Engineer: The target is an HK97 gp10 family phage protein from Ligilactobacillus salivarius, possibly just one domain.

Target sequence: MPWNNDNIPAIKYSWSDESRDDLENIANILDKDFNGAGAELRAGHKAMVTNLNAALNISAMDAREEVIKLMKQRQYHSKSGYVGHGNMVSQVKDHVTDDKQTHLIYTDATSKDGYNYSQAFEFGLLNRNYPAQHPFRDAGNKITPQVEKIAEEAIRKGFS

Starting 79-residue minibinder: DDEDEEDEELLRKLARKFRRSIVVENGDPRDAPEVPRQALIWAALFLHIKKILERFSSSDDGGGAYDRVLEEIWDYLLR

A model of the two together, with the target as the first chain:
Amino acid sequence: MPWNNDNIPAIKYSWSDESRDDLENIANILDKDFNGAGAELRAGHKAMVTNLNAALNISAMDAREEVIKLMKQRQYHSKSGYVGHGNMVSQVKDHVTDDKQTHLIYTDATSKDGYNYSQAFEFGLLNRNYPAQHPFRDAGNKITPQVEKIAEEAIRKGFS
Amino acid sequence: DDEDEEDEELLRKLARKFRRSIVVENGDPRDAPEVPRQALIWAALFLHIKKILERFSSSDDGGGAYDRVLEEIWDYLLR
């Protein structure tokens, strides 16, 4: 899986919810005295999950577009034909887990030898006078604060 | 007011019980949380539980049930 490769630059957004098992027990406690209260709790939690997954999807799209933008802007500083030209830009992906709770932004631009060109573009090649361009670092620094804000709003809206 | 302070103290106790769940991969040296903290999810959830209780306990069948049920939920969470 691409996000377990330490050498491939990436941006990852994910969330998890440890409350899920407790939620059902709390819903049952509510239902003992208040018919329908547990169903309302479950519905609110489901809405939160939906809203948070949607917020992550938008955020991943924004991060992917920012990576692409920076790659296009910085591409002309590359003197090497094997690192980071149009093929690298066209292969920027948003890999999403089945539960939609995790997004990985990376580029699947691999040479015939299995080398991922984004490593050279992100981190540079000193032997080749190819300086680091950091599209993933800079995209992440720009977009991630927006993601945190949007995700917090999604959580609050889900329970309203 | 006193309810807001009590709620904040409860949320702190819950936060100590539940760790923030953040997954960051590929060795980014300044991996800040990119997702809401578990404490925020629990805070929002607990406030929603209180709203549900207030609504259901005020519909002509109120009484001590609000406090009793809230205490039962709290006891469950601290077990």

What is the site like?

Analyst: It is mostly helical, with hydrophobic target residues such as I26, L30, F34, I155 and F159 among charged ones such as D22, D33, E40 and E152. The binder's second and third helices lie against it. All structures and effects of sequence changes here are inferred from predictions, not measured.

Engineer: Each trial modifies the baseline, the best design so far. Where does I73Q, in the third helix, land relative to the start?

Analyst: Far below it in the predictions. Isoleucine nestles against target I26, I29 and L30, whereas the glutamine variant cannot be placed reliably. A polar amide probably suits that greasy patch poorly.

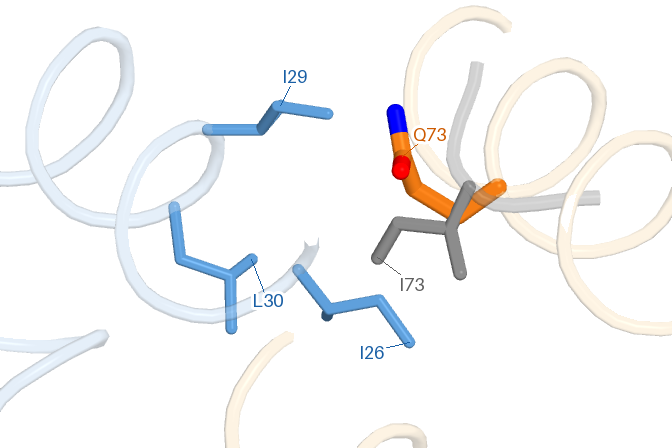
I73Q beside target I26, I29 and L30, with the old side chain gray, the new one orange and target residues blue. Each close-up shows one of several predicted models, with close polar atoms joined by dashes; a bond that most other predictions lack is treated as absent in the text.

Engineer: What do A32L, P33D and E34Y, where the second helix begins, do to the complex's strength?

Analyst: Nothing notable is predicted. These positions start with little contact. Now the leucine grazes target K12, the aspartate forms a salt bridge with it, and the tyrosine meets target Y13. Losses elsewhere, including a hydrogen bond from binder Q38 to target S16, may offset that.

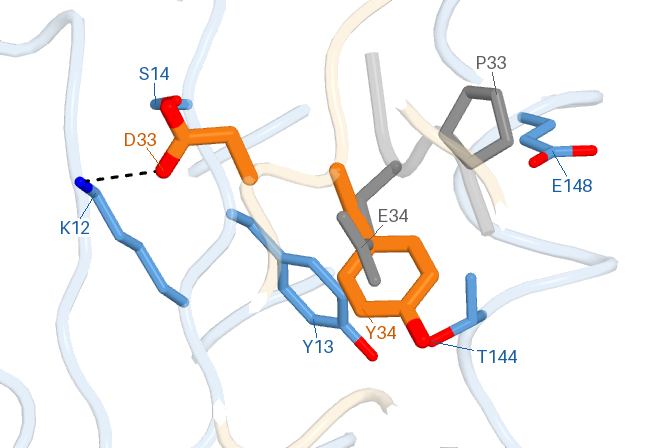
E34Y and P33D with target K12, Y13, S14, T144 and E148.

Engineer: After R30F, P36R and S57A, does binding go down?

Analyst: No, predicted binding goes up, and this becomes the baseline. In the second helix, binder position 36 trades contact with target L52, A151 and I155 for a salt bridge to E152. Binder position 57 still touches target F34, and loop position 30 stays unengaged. The bridge is a plausible cause, but no swap is isolated.

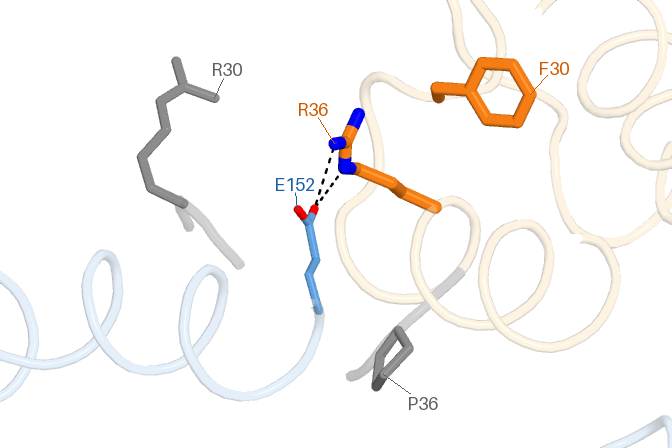
R30F and P36R with target E152, the old binder overlaid on the new pose.

Engineer: Suppose R68E were introduced in the third helix. What would happen?

Analyst: Binding would probably weaken. Arginine pairs with target D33, while glutamate finds no lasting partner and may be repelled by that acid.

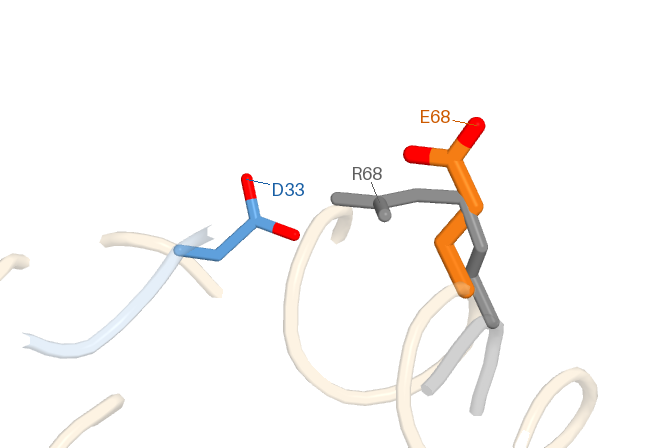
R68E with target D33.

Engineer: Where does a variant with I41F, R68K and I73M land?

Analyst: Far below the baseline, as modelled. In the second helix, isoleucine rests on target I155, while phenylalanine meets S19, H45, M48 and F159 instead. Lysine preserves the bridge to target D33. Methionine keeps target I26 but loses I29 and L30. The hydrophobic swaps look likelier culprits, though their effects cannot be separated.

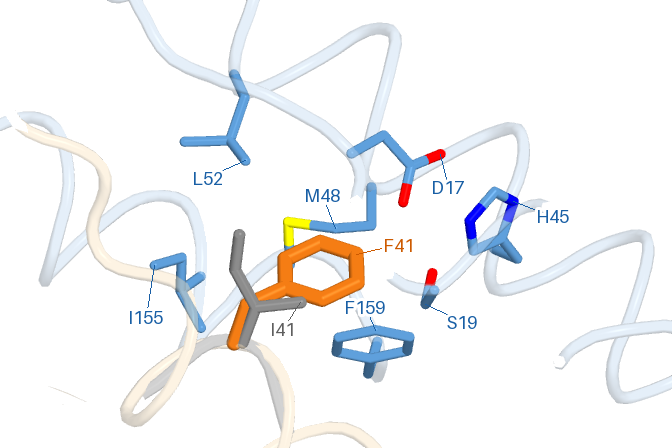
I41F with target D17, S19, H45, M48, L52, I155 and F159.

Engineer: What does A57F do to the complex's strength?

Analyst: It greatly weakens it in the prediction. Either side chain touches target F34, but with the ring present, binder A65 loses that residue and binder E72 loses its bridge to target K32. There may be room only for something small.

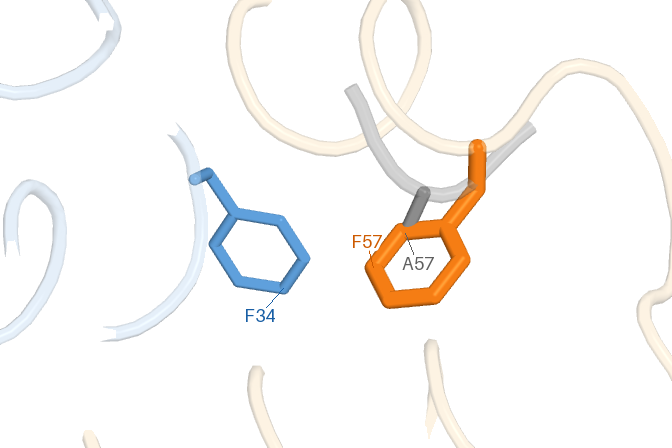
A57F with target F34.

Engineer: Does binding drop after L45N, in the second helix?

Analyst: No, it is predicted to stay level. Leucine contacts target L23, L41 and F159. Asparagine gives up L41 but hydrogen-bonds to target S19, which perhaps compensates for its polarity.

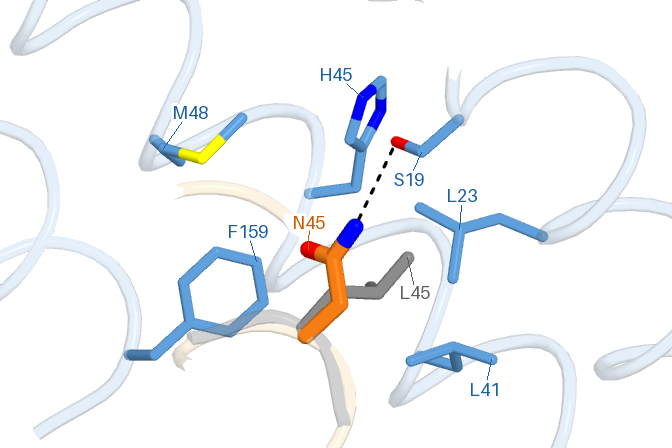
L45N with target S19, L23, L41, H45, M48 and F159.

Engineer: Suppose we introduced I41M?

Analyst: Binding would probably weaken greatly. Methionine retains target I155 and also reaches W15, D17 and M48, but binder H48 loses target L41. Considering the phenylalanine variant too, I infer that compact, branched isoleucine fits better than side chains that reach farther.

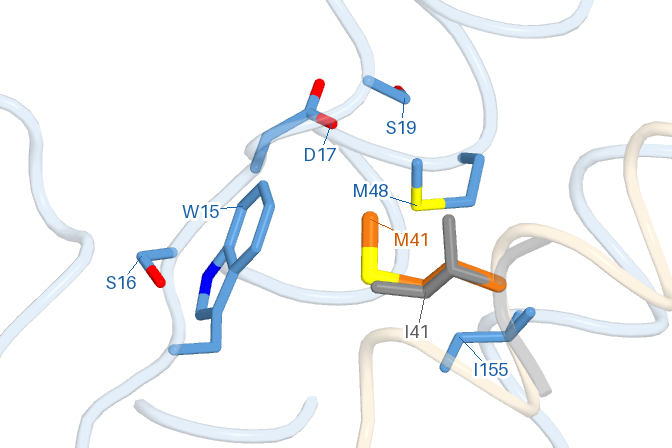
I41M with target W15, S16, D17, S19, M48 and I155.

Engineer: Where do H48M and F56V in the second helix, with Y76N in the third, land?

Analyst: Far below the baseline computationally, with a shifted pose. Methionine loses histidine's hydrogen bond to the backbone of target F159. Valine keeps target F34 but not G36, A37 or E40. Asparagine only brushes target D22, N25, I26 and I29, which tyrosine covers while hydrogen-bonding to D22 and N25. Any of these losses could matter.

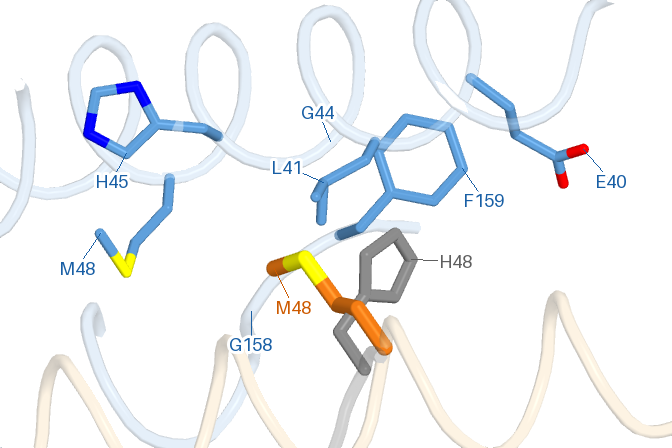
H48M with target E40, L41, G44, H45, M48, G158 and F159.

Engineer: What does K17Q, in the first helix, do to the complex?

Analyst: Nothing notable to its predicted strength. Lysine's bridge to target D22 disappears and glutamine makes no stable contact, so this particular bridge seems dispensable.

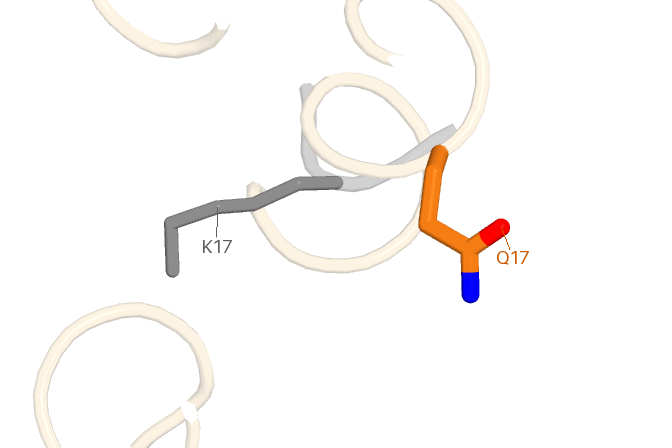
K17Q, with the old binder overlaid on the new pose and no target residue close enough to draw.

Engineer: Does binding go down after E72L, in the third helix?

Analyst: Yes, in the prediction. Glutamate lies against target I29 and pairs with K32. Leucine cannot form that salt bridge and hardly reaches I29, so its greasiness apparently buys nothing.

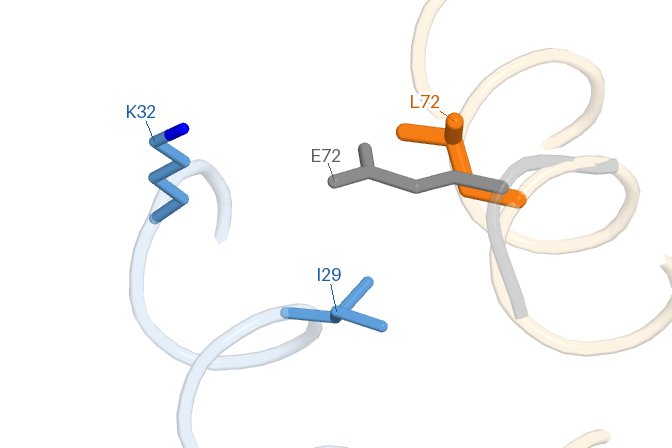
E72L with target I29 and K32.

Engineer: Suppose the second helix carried R55K?

Analyst: Expect little change in binding. Lysine, like arginine, bridges to target E40, so either positive side chain seems to serve.

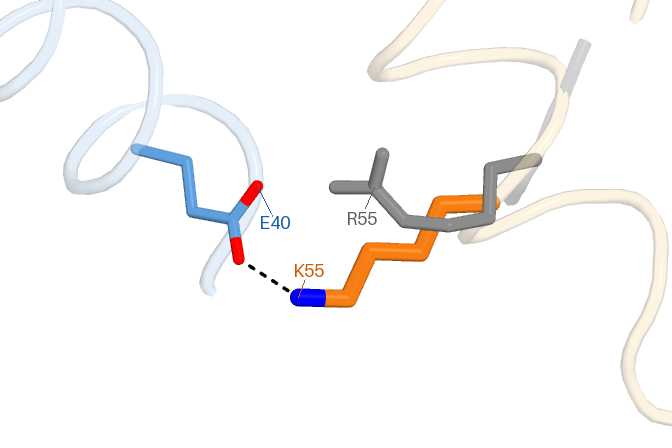
R55K with target E40.

Engineer: Where does W42M, in the same helix, land?

Analyst: On par with the baseline in the predictions. Tryptophan lies across target S19, D22 and I26, while methionine just skims E18. A new bridge from binder E8 to target R156 may compensate, or the ring may contribute little.

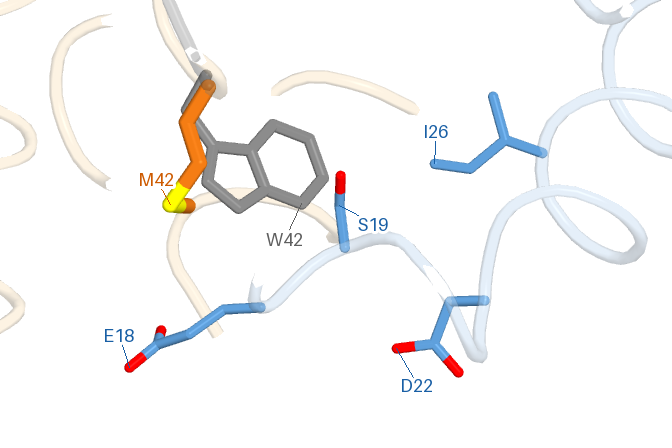
W42M with target E18, S19, D22 and I26.

Engineer: What does F18R, in the first helix, do to the complex?

Analyst: It is predicted to strengthen it, and the swap joins the baseline. Phenylalanine only grazes target E18, whereas arginine forms a salt bridge with target D22. A positive charge plausibly suits this acidic stretch better than an underused ring.

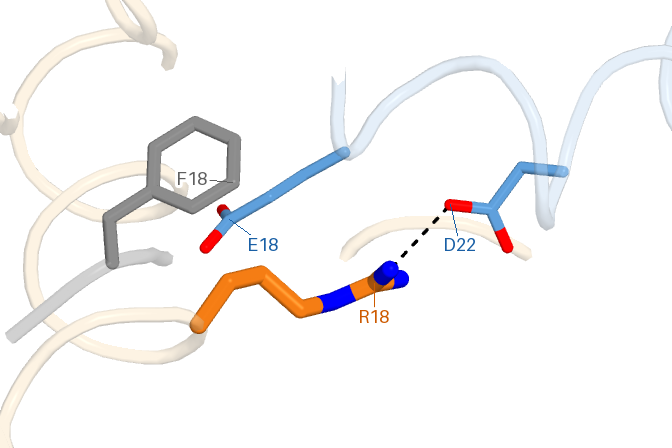
F18R with target E18 and D22.

Engineer: Does binding fall after A44H, in the second helix?

Analyst: No, modelled binding holds level. Alanine touches target F159, and histidine adds I155 and R156. There seems to be room, but the extra contact brings no evident benefit.

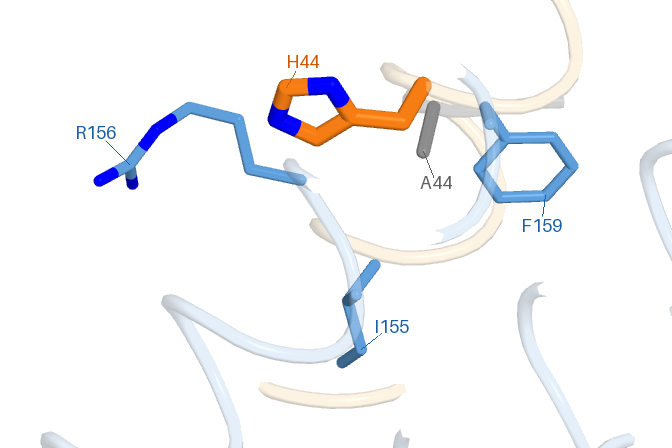
A44H with target I155, R156 and F159.

Engineer: Suppose L77M were introduced in the third helix?

Analyst: Binding would probably weaken. Leucine sits against target D22, while methionine makes only glancing contact with I26. Binder E72 also loses its bridge to target K32, so the more flexible side chain may seat this helix less well.

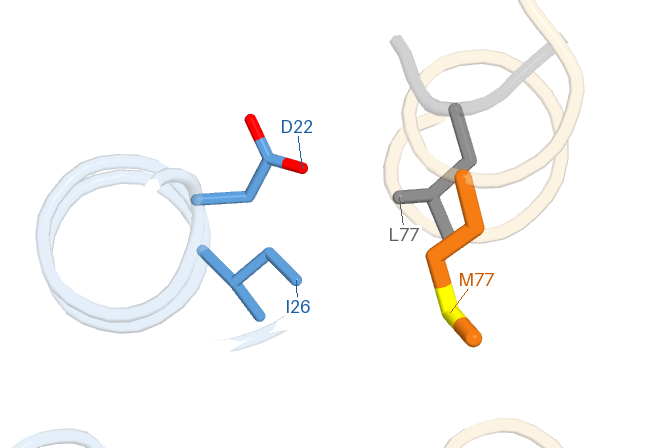
L77M with target D22 and I26.

Engineer: Which design comes out best overall?

Analyst: The one carrying F18R, R30F, P36R and S57A. It ranks far above the start, with a confidently predicted interface.

Its sequence: DDEDEEDEELLRKLARKRRRSIVVENGDPFDAPEVRRQALIWAALFLHIKKILERFASSDDGGGAYDRVLEEIWDYLLR

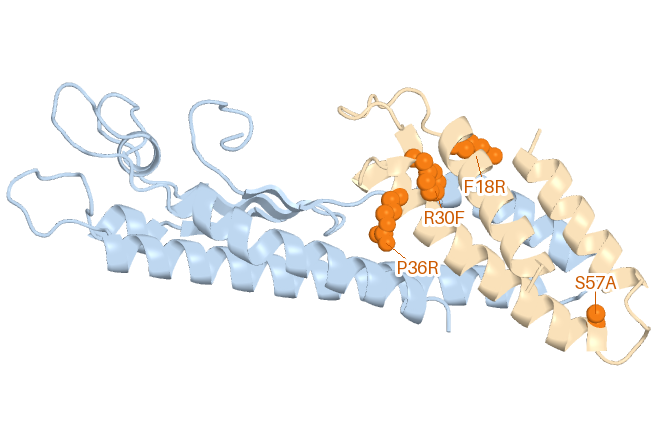
The final complex, with the target pale blue, the binder pale orange and side chains differing from the start as orange spheres.

Engineer: So what does this target want from a binder?

Analyst: The predictions favor closely fitted hydrophobic side chains: binder I41 against target I155, binder I73 against target I26, I29 and L30, leucine at binder position 77, and something small at 57. Binder I49, I52 and L53 also line the interface but are untested. H48, F56 and Y76 on the binder look worth keeping, though they are only changed together.

Around these, the predictions favor complementary charges: binder R18 for target D22, R68 for D33, E72 for K32, arginine or lysine at 55 for E40, and possibly R36 for E152. Binder positions 17, 42, 44 and 45 tolerate the swaps tried. The predictions disfavor glutamine at 73, farther-reaching side chains at 41, bulk at 57, methionine at 77, and reversing the charge at 68 or removing it at 72.